The target is a WXG100 family type VII secretion protein from Streptomyces: MAASGFDVDTHQLKNEAPKFNRESAALAKAAEKLKHSLDGLGEPWGDDEQGKKFEGVYSPHRTQIERAAHALVKGLESIGKAMKDMADNHEEADRSNASGFTSQGGGVH

The starting design is a nanobody, numbered sequentially rather than by an antibody scheme: QVQLVESGGGVVQPGRSLRLSCAASGSISSFNSIGWYRQAPGKQRELVASIFTGDGETNYADSVKGRFTISRDNSKNTMYLQMNSLKPEDTAVYYCYARSLLRPGRSGDDDFYYWGQGTQVTVSS

The predicted pose of the binder on its target:
């Protein structure tokens, strides 16, 4: 049961690509909800010496986590796009090969 | 470039309602989320309500849950905020926003927000 031509199931690639977009959207939503929750808390640790020491550790790590989430969101979307593009490219190549074969008189002689 | 324009603000008595509108110059369905922030004098902007465009889920600040309802009409590229049972604490400039994670990172924050110019809501007797 070999696939035609290029050993690529373009139908499966097209079916699977949207899953990466859905997961990207889910991660983006979770990250935004967390941001909104943290912004709503303000600075519960206060402005005294202990509070300022805590913020000095907290704020940079929060920024790192937000940047990592953004990179994952973009990566998941890029994978979904790449899978769809790969399927589209293989379908176009398959049509071109079939047309060329048919145009050259592919009957048995 | 998307532009957002708010309307519907005004002065109302406590307990009354207002509906804000935000018209976008481009497709609002292309963003990750859309919604509303507000800013009272001397305070930081705070989230009021948002819609996540992928599944339509809404999110509200605790202070407005049960009183405010966010909605959208994608065919008109417009979002709405229905504000019921208004309180003096709701007095603020209300900004609509659209957020996209597909833009290049900005200074200080990798997320991009597009903001409207704001519409004043004043709740006083």
């Amino acid at each position: 049961m070999a696939a035609s031509g290029f050993d690529v199931d373009t139908h499966q690639l097209k079916n699977e690509a949207p899953k990466f977009n859905r997961e990207s959207a889910a991660l983006a939503k979770a990250a935004e909800k967390l941001k909104h929750s943290l912004d709503g808390l303000g600075e519960p640790w206060g402005d005294d010496e202990q509070g300022k020491k805590f913020e000095g550790v907290y704020s940079p790590h929060r920024t790192q986590i937000e940047r990592a989430a953004h990179a994952l969101v973009k990566g998941l979307e890029s994978i979904g796009k790449a899978m769809k593009d790969m399927a589209d490219n293989h379908e176009e190549a398959d049509r071109s090969n079939a047309s060329g074969f048919t145009s050259q008189g592919g009957g048995v002689h | 470039q998307v532009q957002l324009v708010e309307s519907g603000g005004g002065v109302v008595q406590p307990g009354r309602s207002l509906r804000l509108s935000c018209a976008a110059s481009g497709s609002i369905s292309s963003f990750n989320s859309i919604g509303w922030y507000r800013q009272a004098p001397g305070k930081q902007r705070e989230l009021v309500a948002s819609i996540f465009t992928g599944d339509g889920e809404t999110n509200y600040a605790d202070s407005v849950k049960g009183r405010f309802t966010i909605s959208r009409d994608n065919s008109k590229n417009t979002m709405y905020l229905q504000m019921n049972s208004l309180k003096p604490e709701d007095t603020a400039v209300y900004y609509c926003y659209a957020r996209s994670l597909l833009r290049p990172g900005r200074s200080g924050d990798d997320d991009f927000y597009y903001w409207g110019q704001g519409t004043q809501v004043t709740v006083s007797s």

Every structure and binding change here is computed, not measured.

The nanobody sits against a helical stretch of the target. In CDR2, its F52, D55 and E57 gather around target lysines K29 and K33. Its S33, Y97 and R99 converge on target E32, framework residues Y37 and L47 meet target H36, and CDR3 reaches toward target H70 and V73.

Is predicted binding better after Y97F, R99V and G105A? In CDR3, Y97 hydrogen-bonds to target E32, R99 forms a salt bridge with it, and G105 makes no lasting contact.

Result: Better, yes, and this variant becomes the running best. V99 rests against target E32, F97 grazes target H36, and A105 stays free. The binder's Y37 moves its hydrogen bond from target H36 to D39. Two polar links to the glutamate are apparently dispensable, though no single mutation can take the credit.

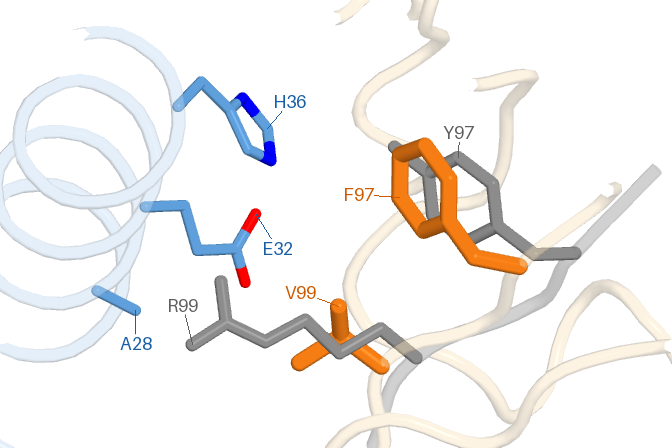
R99V and Y97F near target A28, E32 and H36, with old side chains gray, new ones orange and target residues blue. Throughout, dashed lines are the polar contacts of just the one model drawn; the discussion ignores those that don't recur across predictions.

Would a variant with F52H, V99P and L102D be expected to outcompete the running best? F52 lies across target K29, E32 and K33, V99 touches target E32, and L102 skims target E77.

Result: No, it would plausibly lose by a wide margin, and no reliable pose emerges. Histidine may cover the lysines' hydrocarbon stems poorly, proline may distort CDR3, or aspartate may repel target E77.

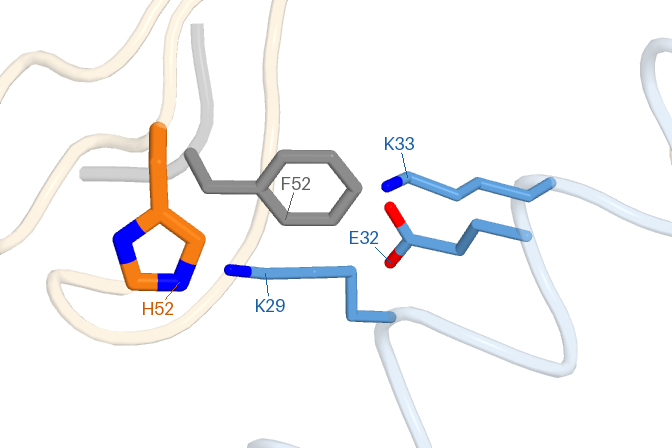
F52H overlaid on the earlier pose, with target K29, E32 and K33.

Should I expect L101M and Y113A to boost binding? In CDR3, L101 touches target V73, while Y113 leans on target K35 and hydrogen-bonds to H36.

Result: No, expect a decline. M101 spreads over target A28, E32, H70 and V73, but A113 loses contact, and binder D109 loses a salt bridge to target R67. Removing the tyrosine may cost more than methionine adds.

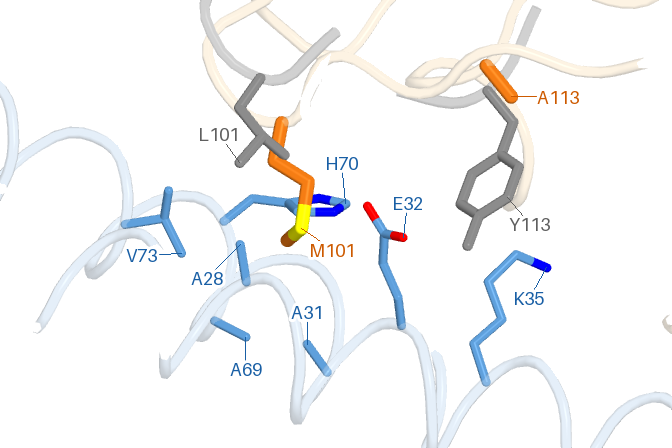
L101M and Y113A, with target residues including A28, E32, K35, H70 and V73.

Does a variant with L101N, G108S and D110N lose predicted affinity? Of these CDR3 residues, only L101 has a steady contact, with target V73.

Result: No, predicted affinity is about the same, and the running best stays. N101 makes a backbone hydrogen bond to target K74, while S108 and N110 remain free. Binder D109 again loses its bridge to target R67, suggesting that this pairing is worth little.

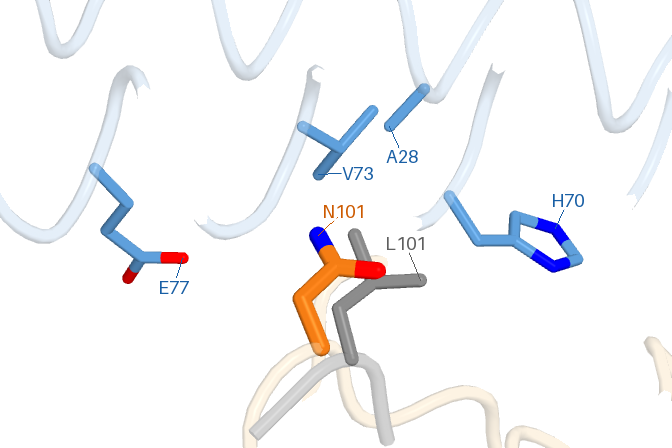
L101N beside target A28, H70, V73 and E77.

Do S33T and E57Q improve the modelled fit? S33 in CDR1 hydrogen-bonds to target E32, and E57 in CDR2 forms salt bridges with target K29 and K33.

Result: No, predicted binding worsens sharply, leaving no trustworthy pose. Glutamine removes a charge that suits both lysines, a likely cost, although threonine's extra methyl could also crowd its surroundings.

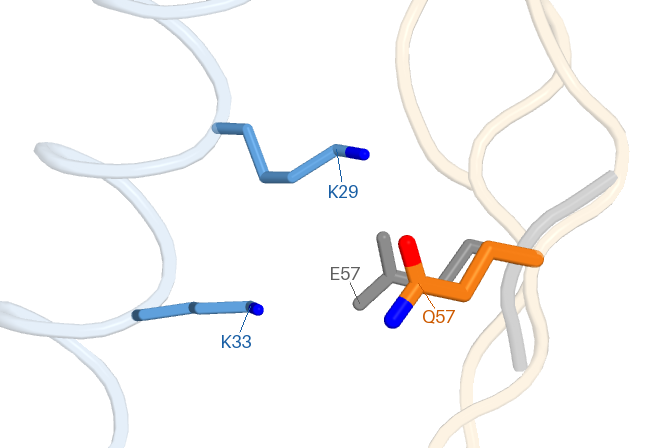
E57Q overlaid on the earlier pose, with target K29 and K33.

Is computed binding better after L102S and D109Y? In CDR3, L102 only brushes target E77, and D109 pairs with target R67.

Result: Better, yes, and both mutations join the running best. S102 grazes target K74, and Y109 has no steady partner. Elsewhere, binder N32 gains a hydrogen bond to target E32, and binder R106 a backbone hydrogen bond to target R67. The benefit may therefore come indirectly, through loops settling differently.

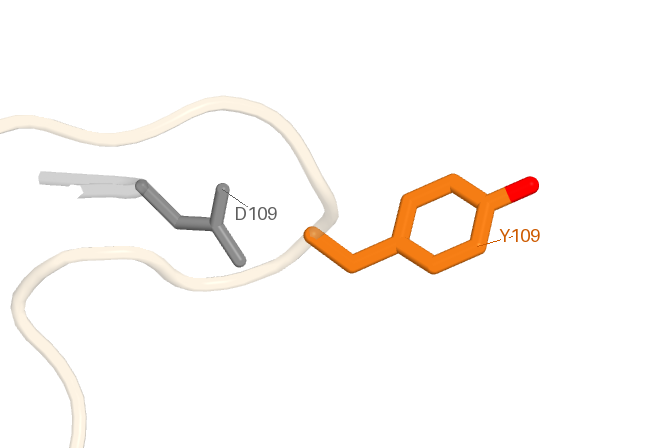
D109Y with the old binder overlaid on the new pose, and no target residue near enough to draw.

Would a variant with F52Y, L101S and F112W be predicted to outcompete the running best? F52 covers target K29, E32 and K33, while L101 and F112 in CDR3 both press on target H70.

Result: No, it would plausibly lose badly, with no dependable pose. Two rings grow while a leucine shrinks, so either crowding or lost packing could be responsible.

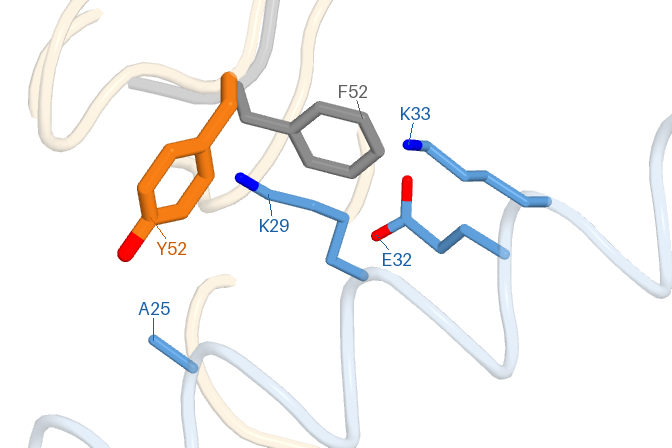
F52Y overlaid on the earlier pose, with target A25, K29, E32 and K33.

Should I expect a boost from N32L, N59D and Y113W? Binder N32 in CDR1 hydrogen-bonds to target E32, N59 in CDR2 skims target K33, and Y113 holds target K35 and H36.

Result: No, expect weaker binding. L32 rests on target A28, D59 finds no partner, and W113 covers target E32, K35 and H36. The hydrogen bonds from both replaced side chains disappear, as does the one from binder R106, and broader packing seems not to compensate.

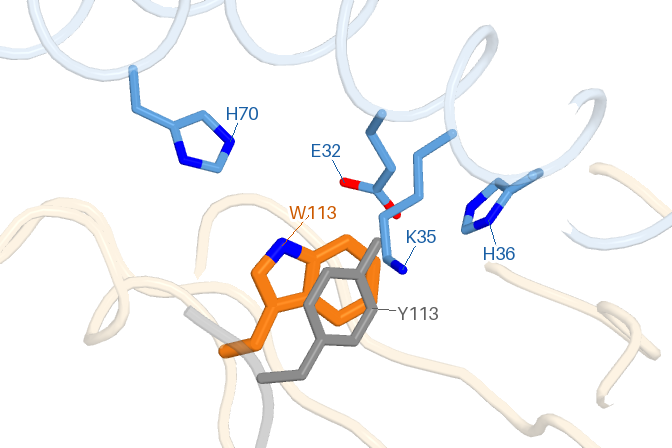
Y113W with target E32, K35, H36 and H70.

Does the S33H and L101Y variant lose predicted affinity? Binder S33 hydrogen-bonds to target E32, and L101 sits against target H70.

Result: Yes, predicted affinity drops. H33 keeps the hydrogen bond and reaches target H36. Y101 touches target A28, E32, H70 and V73, hydrogen-bonding to E32 and, through the backbone, H70. Binder N32 loses its bond to target E32, and binder Y37 its packing against target D39. The bulkier residues may displace their neighbours, but the contacts give no clear explanation.

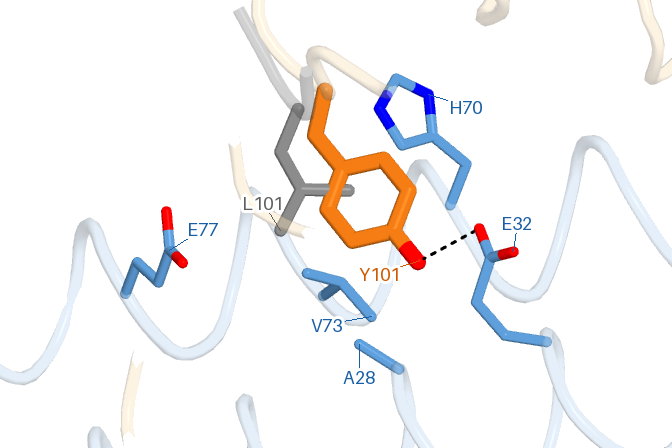
L101Y among target A28, E32, H70, V73 and E77.

Does R103L improve modelled complementarity? This CDR3 arginine makes only glancing contact with target H70.

Result: No, predicted binding is essentially unchanged, and the mutation is not kept. Leucine touches the histidine just as lightly, and binder N32 loses its bond to target E32. Neither side chain seems to contribute much at position 103.

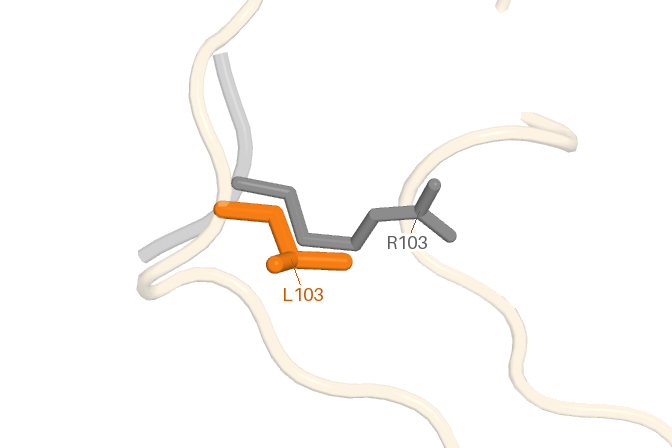
R103L, with no target residue near enough to draw.

Is predicted binding better after S33W, F52E and S107D? Binder S33 bonds to target E32, F52 spans target K29, E32 and K33, and S107 in CDR3 brushes target R67.

Result: No, it is far worse, and the binder cannot be placed with confidence. Tryptophan may not fit where serine did, while glutamate at 52 gives up the ring and could repel target E32 despite the neighbouring lysines.

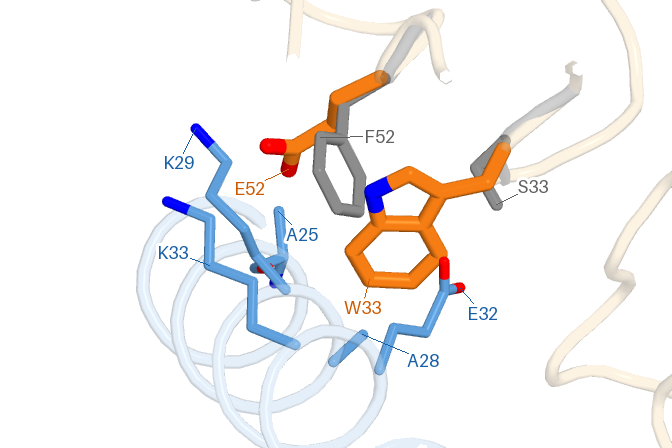
S33W and F52E overlaid on the earlier pose, with target A25, A28, K29, E32 and K33.

Would the F112I variant be expected to outcompete the running best? The phenylalanine lies against target H70.

Result: Yes, plausibly by a wide margin, and it becomes the running best. I112 keeps that contact, and binder A105 and Y109 now join it on the histidine, although binder R106 loses its bond to target R67. This lone mutation earns the credit, perhaps because the smaller side chain lets CDR3 fold closer to the helix.

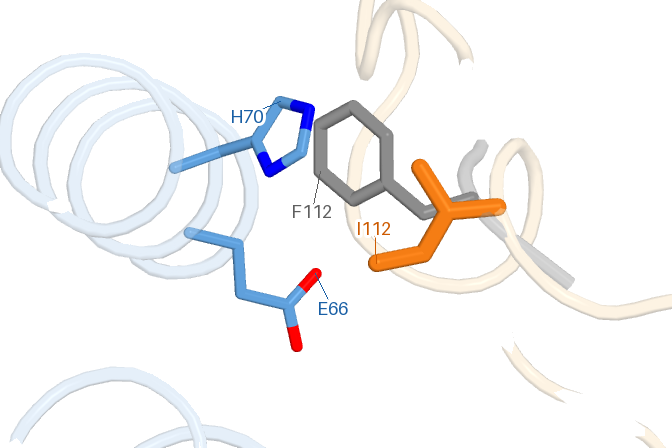
F112I beside target E66 and H70.

Should I expect F97L and Y109N to strengthen binding? F97 only skims target E32 and H36. Y109 now nestles among target A31, E32, K35, E66 and H70, with a backbone hydrogen bond to E66.

Result: No, expect a steep decline, with no convincing pose. Asparagine probably cannot fill the space the tyrosine has come to occupy, though F97L may also disturb the base of the loop.

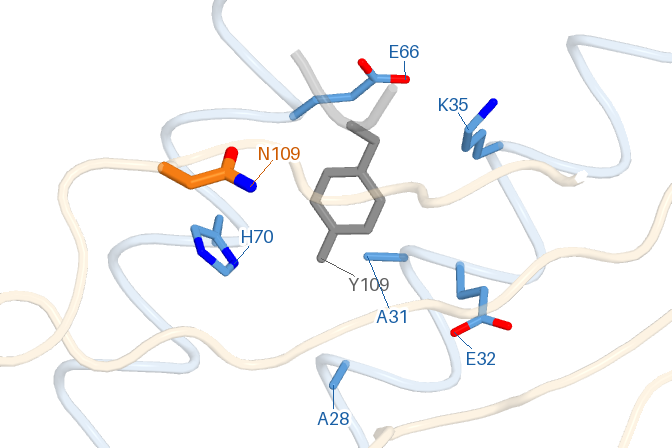
Y109N overlaid on the earlier pose, with target residues including A31, K35, E66 and H70.

Does the S107Y variant lose computed affinity? The serine now just reaches target T63.

Result: No, computed affinity is roughly preserved, and the running best stands. Tyrosine makes the same faint contact, suggesting a position at the rim with room to spare.

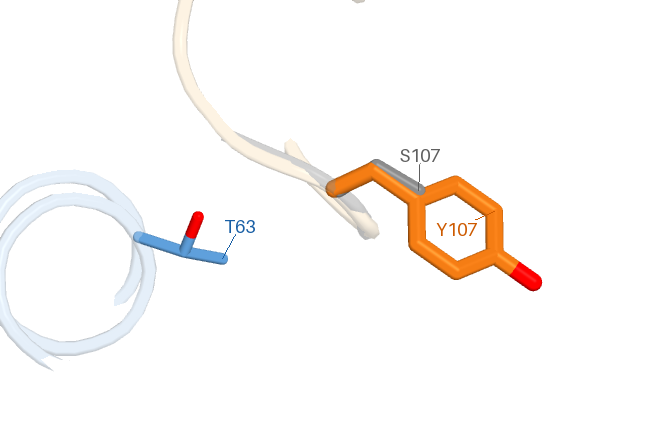
S107Y beside target T63.

Do N32T, S33M and E57L improve the predicted fit? Binder N32 brushes target A28 and E32, binder S33 bonds to target E32, and E57 bridges target K29 and K33.

Result: No, predicted binding is much worse, and no credible pose is found. Methionine cannot replace serine's hydroxyl, nor leucine the glutamate's charge, so either loss could matter.

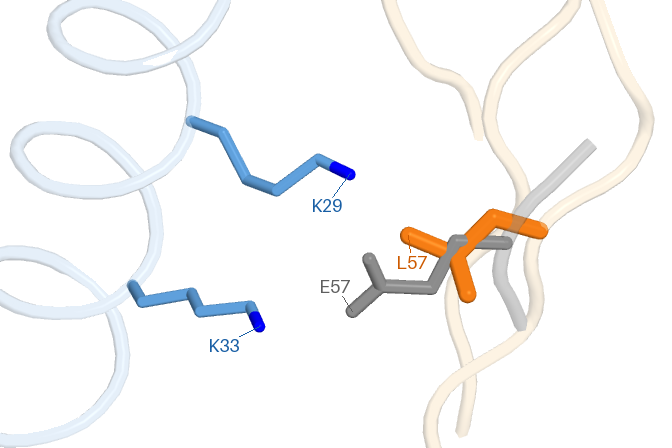
E57L overlaid on the earlier pose, with target K29 and K33.

Is modelled binding better after Y113E? The tyrosine rests on target K35 and hydrogen-bonds to H36.

Result: No, it is far worse, and the pose becomes uncertain. Glutamate might pair with the lysine, but it removes the ring and brings negative charge near target E32. Together with the alanine and tryptophan variants, this suggests that the site favors tyrosine's combination of ring and hydroxyl.

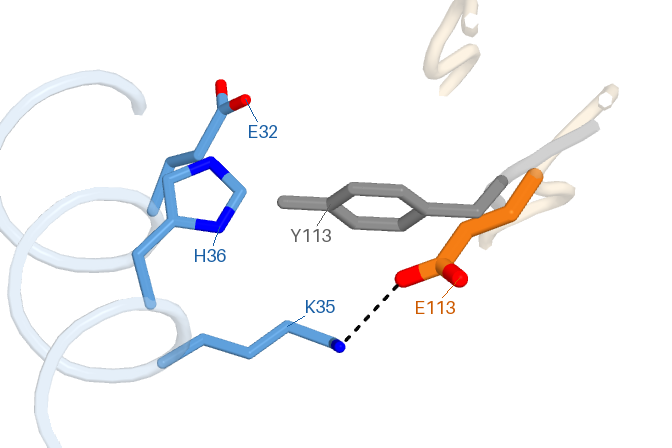
Y113E with target E32, K35 and H36.

The best design overall carries Y97F, R99V, L102S, G105A, D109Y and F112I. It is predicted to bind far better than the start, with a moderately confident interface.

Its sequence is: QVQLVESGGGVVQPGRSLRLSCAASGSISSFNSIGWYRQAPGKQRELVASIFTGDGETNYADSVKGRFTISRDNSKNTMYLQMNSLKPEDTAVYYCFAVSLSRPARSGYDDIYYWGQGTQVTVSS

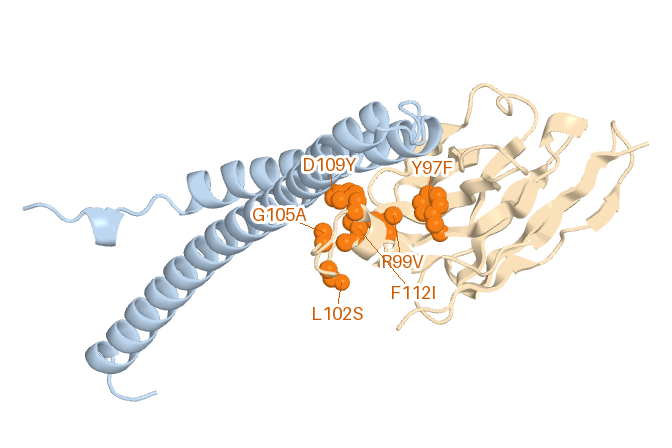
The final complex, with the target pale blue, the binder pale orange and side chains that differ from the start as orange spheres.

So what does this target want? The predictions favor compact hydrophobic packing on its H70, supplied by binder L101, A105 and I112, with tyrosine at binder 109 lying between target K35 and E66. They also favor tyrosine at binder 113 for target K35 and H36. These preferences are firmest at 112 and 113, where mutations were tested alone.

Around target K29, E32 and K33, the favored binder has a small hydrogen-bonding serine at 33, phenylalanine at 52 and acidic residues at 55 and 57. That evidence is looser, since 55 was never varied and the others changed only in combination. In the framework, binder Y37 and R45 meet target D39, while binder 103 and 107 appear tolerant.

The predictions argue against enlarging binder 33, neutralizing 57, or stripping the ring from 52, 109 or 113. Adding bulk simply to touch more of the target also goes unrewarded: the largest predicted gain comes from making a side chain smaller.